# Editing a minibinder against a helix-turn-helix protein

The target is a helix-turn-helix protein from Gammaproteobacteria.

Target sequence: MPGSLATQHFARRLKAARLAAGYTQTELGVRIGLEEDVASTRINRYEKAVHKADIETIEKMARELGVPAAYLLASDDRLAKAILGFASLKPGDQDAVLAAIKKLAPNLPDIV

Starting binder sequence: SAEEEARRRRYMRLIRRMLASGLLTPKERELLEDILEYFEEGDEAAGADIVYLTVDKIDRRWRRAAA

Here is the predicted structure of the unmutated complex.
């Protein structure tokens, strides 16, 4: 089946994050608990948007790659970039960003 | 932008030189082949600039091996 838009975003971001971490497909697969002889095939299927990863697998990959799972799943590239940048900030700077968002979007629900 | 596209093309040429050299480890060769494919596909994911850091790291080791 052709992948959804979300699956296509996930696939592209997974490949980018893996390459940025300097991991081969085999290395990433082994790090998340796959047997070495199937690791590259399984990771490649995710990166080609042929199969969807379950939430536990997404969390494992995100952790090993040092990116938020939300980055991999974001609905568009601007949101993905914002998530990645926010996660890289120190807590004080994160607070400043949240304050700026509140100022620009004052009706933001108090749901976290 | 034109500057970002020029940078990508410079990195692709560098990658091709390293791949032709015979001085890469098997891991480095696999990574650079993957990165070259990523750039050739023209897809840009958010945060893709950090992929250049991997190329730079391999380039620094490769230059020492080539010297």
């Amino acid at each position: 089946m052709p992948g959804s838009l979300a699956t296509q975003h996930f696939a592209r971001r997974l490949k980018a994050a893996r390459l940025a971490a300097g991991y081969t497909q085999t290395e990433l697969g082994v790090r998340i608990g796959l047997e070495e002889d199937v690791a590259s095939t399984r990771i490649n299927r995710y990166e080609k948007a042929v199969h969807k990863a379950d939430i536990e697998t997404i969390e494992k990959m995100a952790r090993e790659l040092g990116v938020p799972a939300a980055y991999l799943l974001a609905s568009d590239d601007r949101l993905a970039k914002a998530i990645l940048g926010f996660a890289s900030l120190k807590p004080g700077d994160q607070d400043a960003v949240l304050a700026a968002i509140k100022k620009l979007a004052p009706n933001l629900p108090d749901i976290v | 932008s034109a500057e970002e596209e020029a940078r990508r093309r410079r990195y692709m040429r560098l990658i091709r030189r390293m791949l032709a050299s015979g001085l890469l480890t098997p891991k480095e060769r696999e990574l650079l082949e993957d990165i070259l494919e990523y750039f050739e596909e023209g897809d840009e994911a958010a945060g893709a600039d950090i992929v250049y850091l991997t190329v730079d790291k391999i380039d620094r080791r490769w230059r020492r091996a080539a010297a």

All structures and binding effects here are computed predictions, not experimental measurements.

## Candidate 1

Q: Binder I35, in helix 2, touches target L19, and binder V51, in helix 3, touches target A16 and L19. The claim is that I35V+V51A improves on the start, our first baseline. Agree or disagree?

A: Disagree; predicted binding is far worse. V35 still reaches target L19, but A51 has no lasting contact, and binder A46 loses its backbone hydrogen bond to target Y71. Two smaller side chains probably leave this hydrophobic patch underfilled.

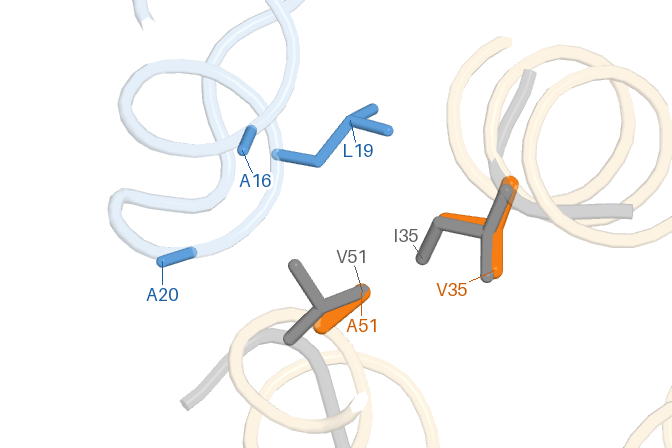
I35V+V51A near target A16, L19 and A20, with old side chains gray, new ones orange and target residues blue. Each close-up shows one of several predicted models, with close polar atoms joined by dashes; the text counts only contacts that most of the models share.

## Candidate 2

Q: In helix 2, binder L31 rests against target G22, Y23 and T24, while binder E37 forms salt bridges with target K15 and K48. What is the expected outcome of L31T+E37Y?

A: Predicted binding is greatly diminished. T31 retains only target G22, Y37 finds no stable partner, and the binder shifts position. New salt bridges elsewhere apparently cannot replace the lost packing and charge pairing.

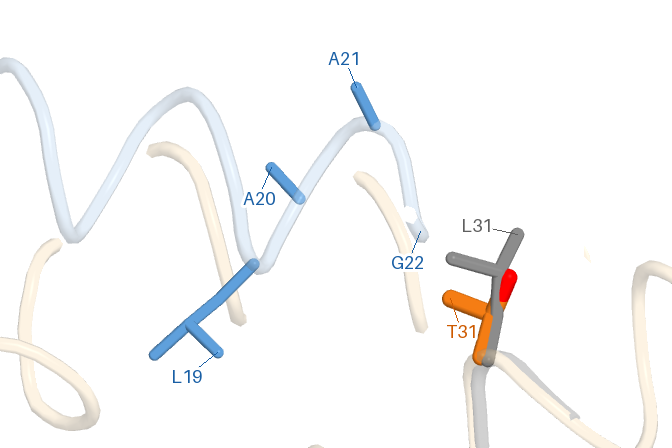
L31T near target L19, A20, A21 and G22, with the old binder overlaid on the new pose.

## Candidate 3

Q: Binder I35 touches target L19, and binder Y38, a turn along helix 2, covers target K15, A16 and L19. Would dropping I35L+Y38F mean missing a better binder?

A: Yes; it is predicted to bind better and becomes the baseline. Both residues keep their partners, so the contacts do not explain the gain. Leucine may fit better, or removing tyrosine's hydroxyl may suit this largely nonpolar patch.

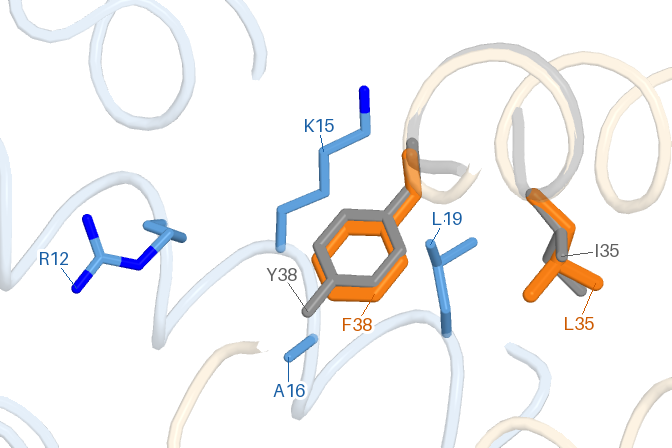
I35L+Y38F near target R12, K15, A16 and L19.

## Candidate 4

Q: Binder L35 lies against target L19, and D43, in the binder's loop between helices 2 and 3, grazes target R12. Is there any binding penalty from L35Y+D43K?

A: Yes, a large predicted penalty. The binder cannot be placed reliably, so its new contacts are unknown. Tyrosine may be too bulky here, and lysine may be repelled by target R12.

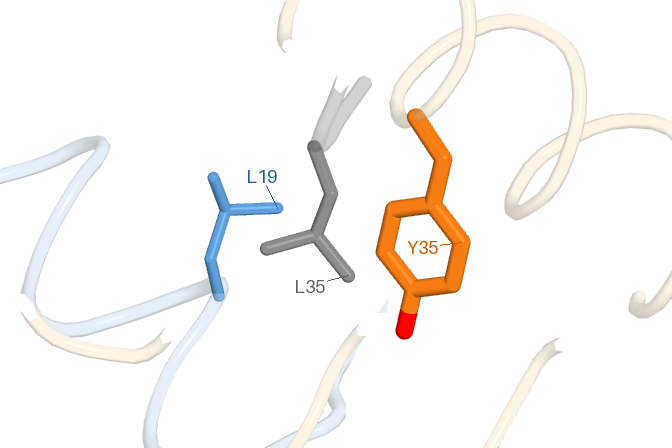
L35Y with target L19.

## Candidate 5

Q: Binder L31 meets target G22, Y23 and T24, while binder G42, in the loop, has no regular partner. Does L31I+G42S improve, impair or maintain binding?

A: It maintains predicted binding, so the baseline stays. I31 trades target G22 for L19, and S42 brushes target R12. Binder D34 and F38 also gain contacts, with no evident net benefit.

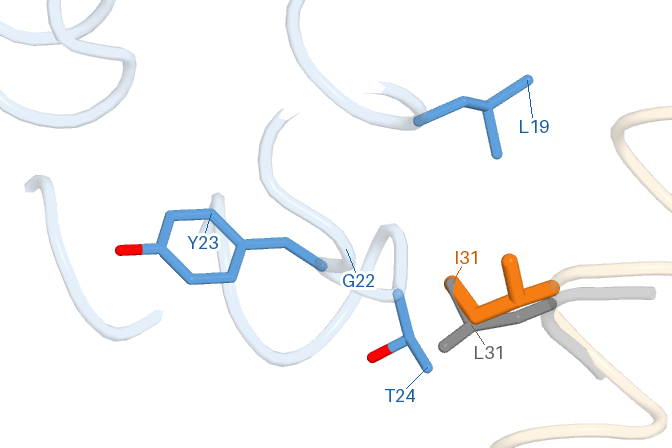
L31I near target L19, G22, Y23 and T24.

## Candidate 6

Q: Binder D34, in helix 2, forms a salt bridge with target R18, and binder L35 touches target L19. The claim is that D34E+L35I beats the baseline. Agree or disagree?

A: Disagree; modelled binding is worse. Both keep their partners and E34 adds target L19, but binder E37 loses its salt bridges and binder L31 loses target Y23. The altered shapes may nudge helix 2 out of alignment.

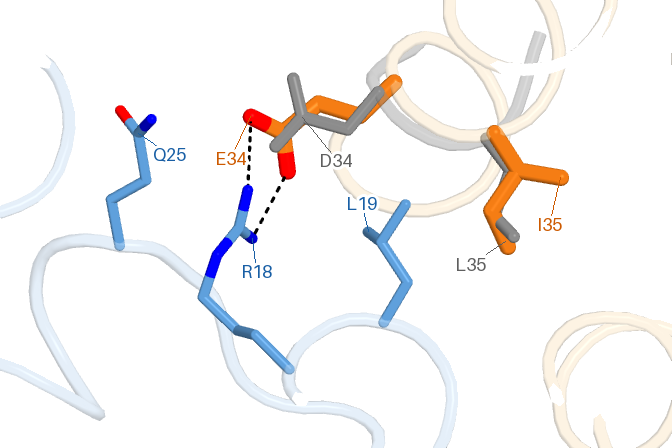
D34E+L35I near target R18, L19 and Q25.

## Candidate 7

Q: In the binder's loop, G42 has no lasting contact, and E44 lightly touches target R12 and D77. What should we expect from G42S+E44D?

A: Predicted binding is about unchanged, and neither edit is kept. S42 stays free, while D44 sits near the negative target D77. The loop may tolerate this pairing of like charges.

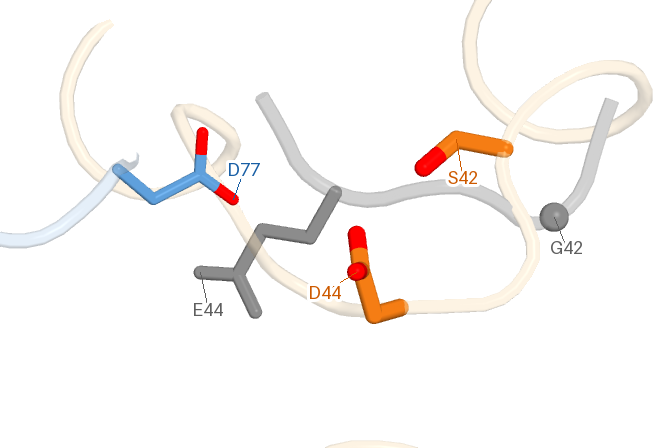
G42S+E44D with target D77, the old binder overlaid on the new pose.

## Candidate 8

Q: Binder L31 contacts target G22, Y23 and T24, while binder L53, in helix 3, has no consistent partner. Would passing over L31I+L53P mean missing a better binder?

A: Yes; computed binding improves, and both edits join the baseline. I31 meets target L19, Y23 and T24, and binder D34 gains target L19. P53 stays off the target. Since L31I brings no gain alongside G42S, proline may contribute by reshaping helix 3, though its effect is not isolated.

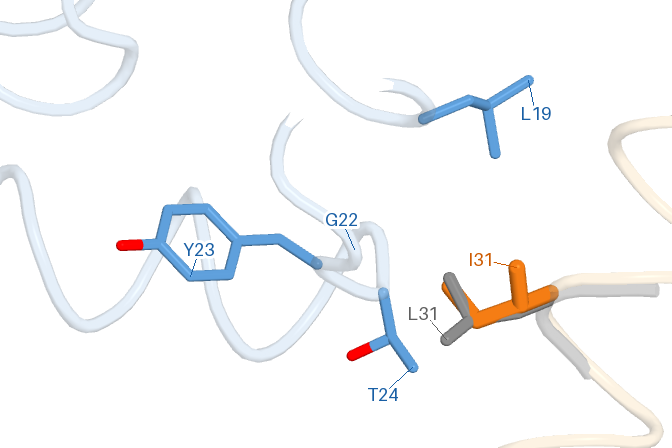
L31I beside target L19, G22, Y23 and T24.

## Candidate 9

Q: Binder R13, in helix 1, makes no lasting target contact, and binder E44 skims target R12 and D77. Does R13A+E44D carry a penalty?

A: None is predicted, and no bonus either, so the baseline stands. A13 remains uninvolved. D44 forms a salt bridge with target R12 but lies near target D77, so attraction and repulsion may cancel.

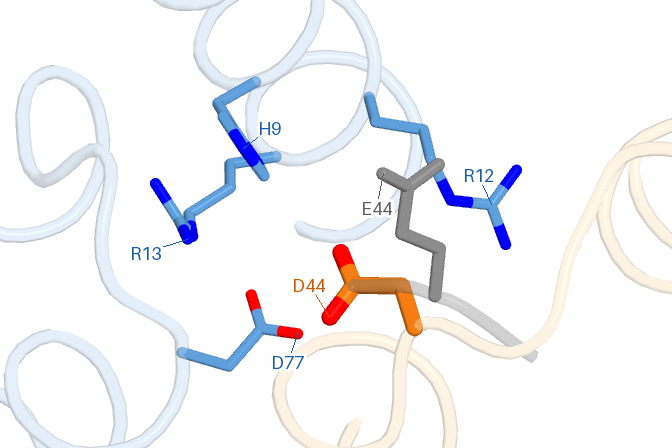
E44D near target H9, R12, R13 and D77.

## Candidate 10

Q: Along helix 2, binder K27 pairs with target E27, and binder E41 with target K15 and K48. Does K27I+E41Y improve, impair or maintain binding?

A: It severely impairs predicted binding. I27 only grazes target T24, and Y41 only grazes target R12. Losing salt bridges at both ends of the helix is the likely cause.

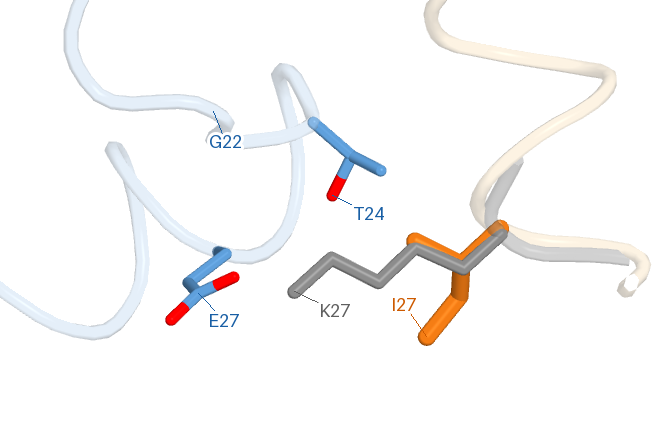
K27I near target G22, T24 and E27.

## Candidate 11

Q: In the binder's loop, A45 touches target R12, and A46 touches target D77. The claim is that A45S+A46V makes a better binder. Agree or disagree?

A: Disagree; predicted binding is about equal, and the baseline holds. S45 lets go of target R12, while V46 reaches target K81 as well as D77. The loss and gain may offset each other.

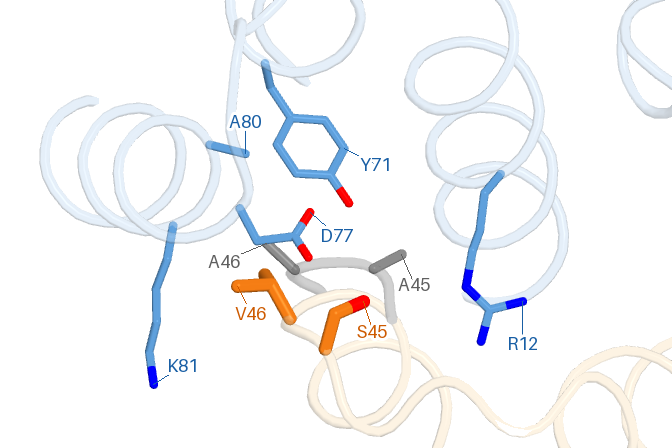
A45S+A46V near target R12, Y71, D77, A80 and K81.

## Candidate 12

Q: Binder D34 pairs with target R18 and touches target L19, while binder E41 bridges target K15 and K48. What is the expected outcome of D34E+E41D?

A: Modelled binding is diminished. E34 keeps its partners but approaches the negative target E47, and D41 loses both lysines. Binder E37 also loses target K48. The edits preserve charge, so side-chain length probably matters.

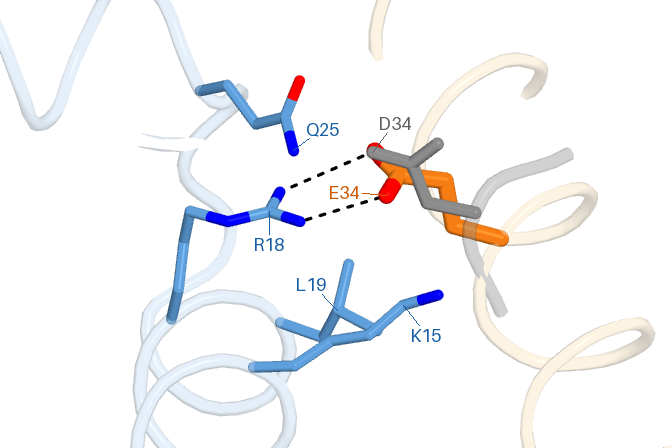
D34E near target K15, R18, L19 and Q25.

## Candidate 13

Q: In helix 3, binder V51 touches target A16, and binder T54 hydrogen-bonds to the backbone of target L19 and A20. Would discarding V51I+T54V mean missing a better binder?

A: No; predicted binding declines sharply. I51 still touches target A16, and V54 rests on target A20. Valine resembles threonine in size but lacks its hydroxyl, so the missing hydrogen bonds are a plausible cause, though V51I may contribute.

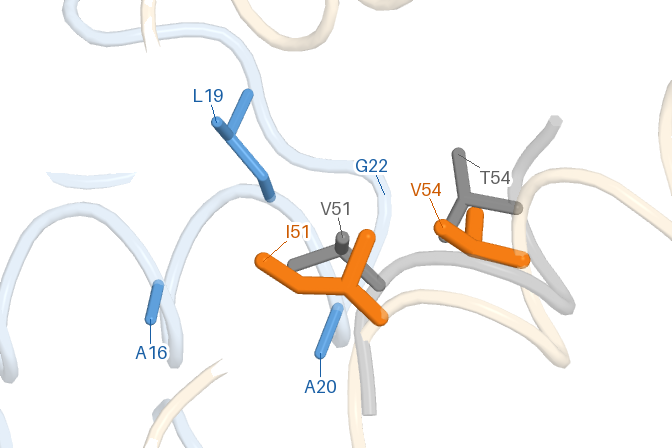
V51I+T54V near target A16, L19, A20 and G22.

## Candidate 14

Q: In helix 2, binder E30 leans on target T24, and binder E41 pairs with target K15 and K48. Is there any penalty from E30G+E41Q?

A: Yes, computed binding is worse. G30 loses its contact, and neutral Q41 merely brushes target K48. The lost salt bridges probably matter, and glycine may also loosen the helix.

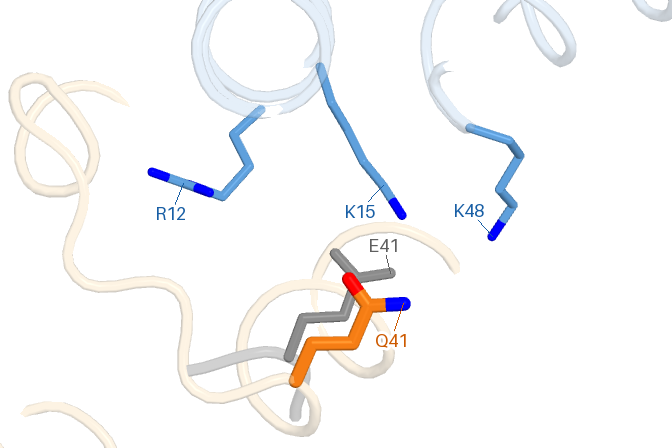
E41Q near target R12, K15 and K48.

## Candidate 15

Q: Binder F38 lies across target R12, K15, A16 and L19, with a backbone hydrogen bond to that arginine. Binder T54 bonds to the backbone of target L19 and A20. Does F38E+T54F improve, impair or maintain binding?

A: It greatly impairs predicted binding, and no trustworthy arrangement of the complex emerges. Chemistry suggests two costs: a charge replaces a central hydrophobic ring, and a bulky ring replaces a small hydrogen-bond donor.

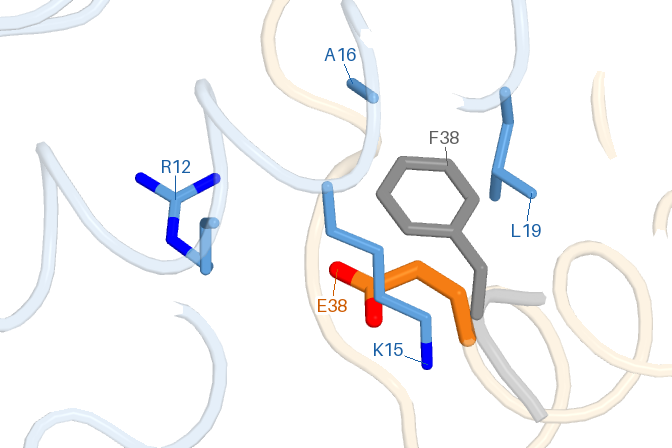
F38E with target R12, K15, A16 and L19.

## Candidate 16

Q: Binder D43 grazes target R12, and binder V51 touches target A16. The claim is that D43E+V51I outperforms the baseline. Agree or disagree?

A: Disagree; it is predicted to bind worse. E43 has no stable partner, while I51 spreads over target A16, L19 and A20. Binder F38 loses target L19, and binder A45 loses target R12. Isoleucine may crowd the interface, although F38 also loses that contact in harmless candidates.

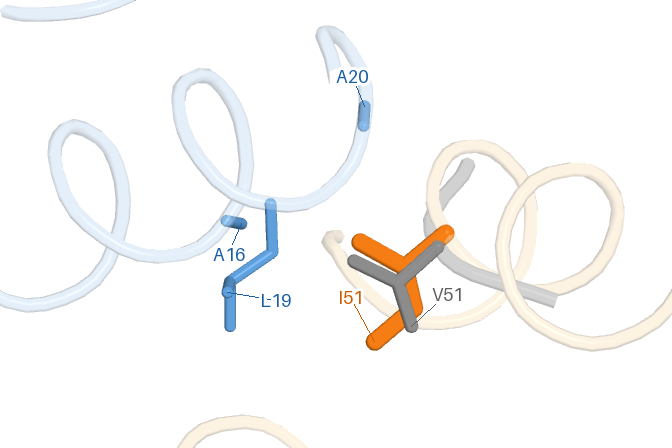
V51I near target A16, L19 and A20.

## Candidate 17

Q: Binder F38 covers target R12, K15, A16 and L19, and binder A45 touches target R12. What should we expect from F38A+A45E?

A: Predicted binding is much weaker. A38 scarcely reaches target K15, E45 sits near the like-charged target D77, and binder E41 loses both salt bridges. Removing the ring probably leaves a gap, with repulsion perhaps adding to the cost.

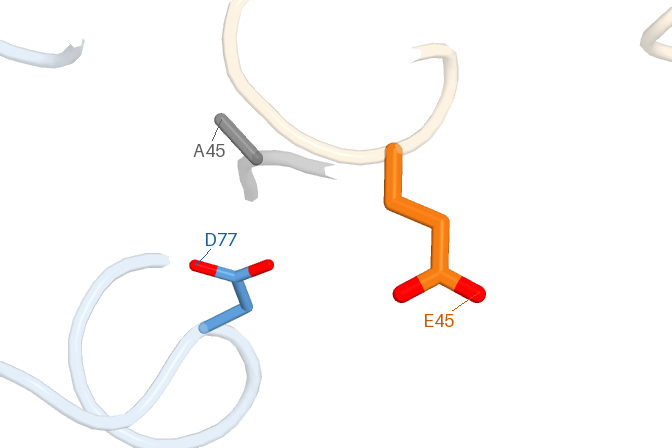
A45E near target D77, with the old binder overlaid on the new pose.

## Candidate 18

Q: Binder D34 pairs with target R18 and touches target L19, while binder F38 spans target R12, K15, A16 and L19. Would leaving out D34Q+F38E mean missing a better binder?

A: No; modelled binding falls steeply. Q34 keeps target L19 and hydrogen-bonds to target R18. E38 forms a salt bridge with target K15, but binder E41 loses both of its own. The new pair seems a poor exchange for the ring and the original bridges.

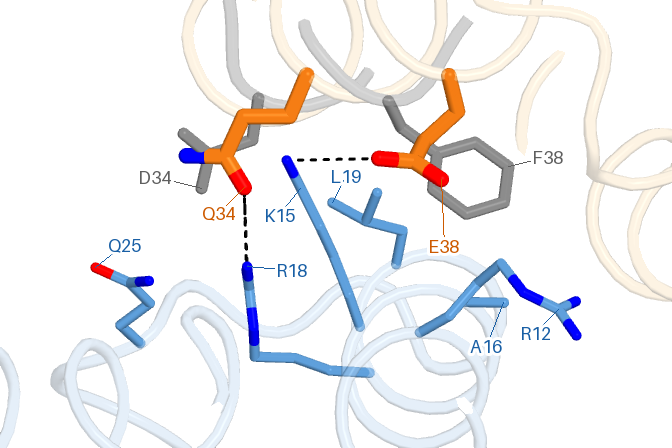
D34Q+F38E near target R12, K15, A16, R18, L19 and Q25.

## What the target wants

The best design is candidate 8, which carries L31I+I35L+Y38F+L53P and is predicted to bind far better than the start.

Final binder sequence: SAEEEARRRRYMRLIRRMLASGLLTPKEREILEDLLEFFEEGDEAAGADIVYPTVDKIDRRWRRAAA

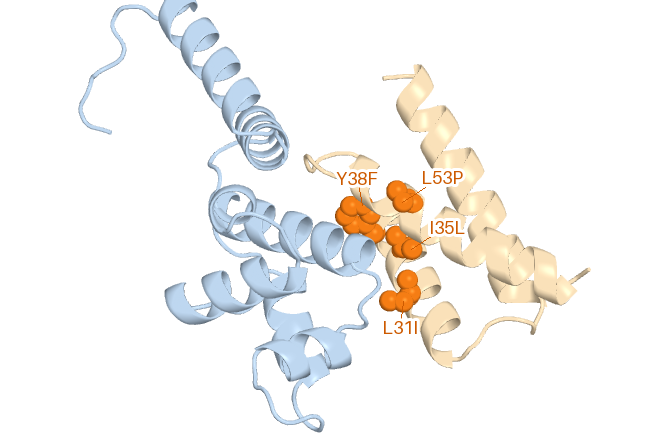
The final complex, with the target pale blue, the binder pale orange and side chains that differ from the start as orange spheres.

The predictions favor a closely fitted hydrophobic center around target A16, L19 and A20. The binder supplies an aromatic ring at F38 and aliphatic side chains at I31, L35, I50 and V51, while the hydroxyl of T54 bonds to the target's backbone.

Around that center, they favor complementary charges of suitable length: binder K27 for target E27, a short D34 for target R18, and the longer E37 and E41 for target K15 and K48. Modest edits at binder loop positions 42, 44, 45 and 46 change little.

The predictions disfavor designs that remove the ring at binder position 38 or the hydroxyl at 54, resize 35 or 51, lengthen 34, shorten 41, or neutralize the salt bridges. Because every candidate pairs two edits, these preferences for individual positions remain inferences.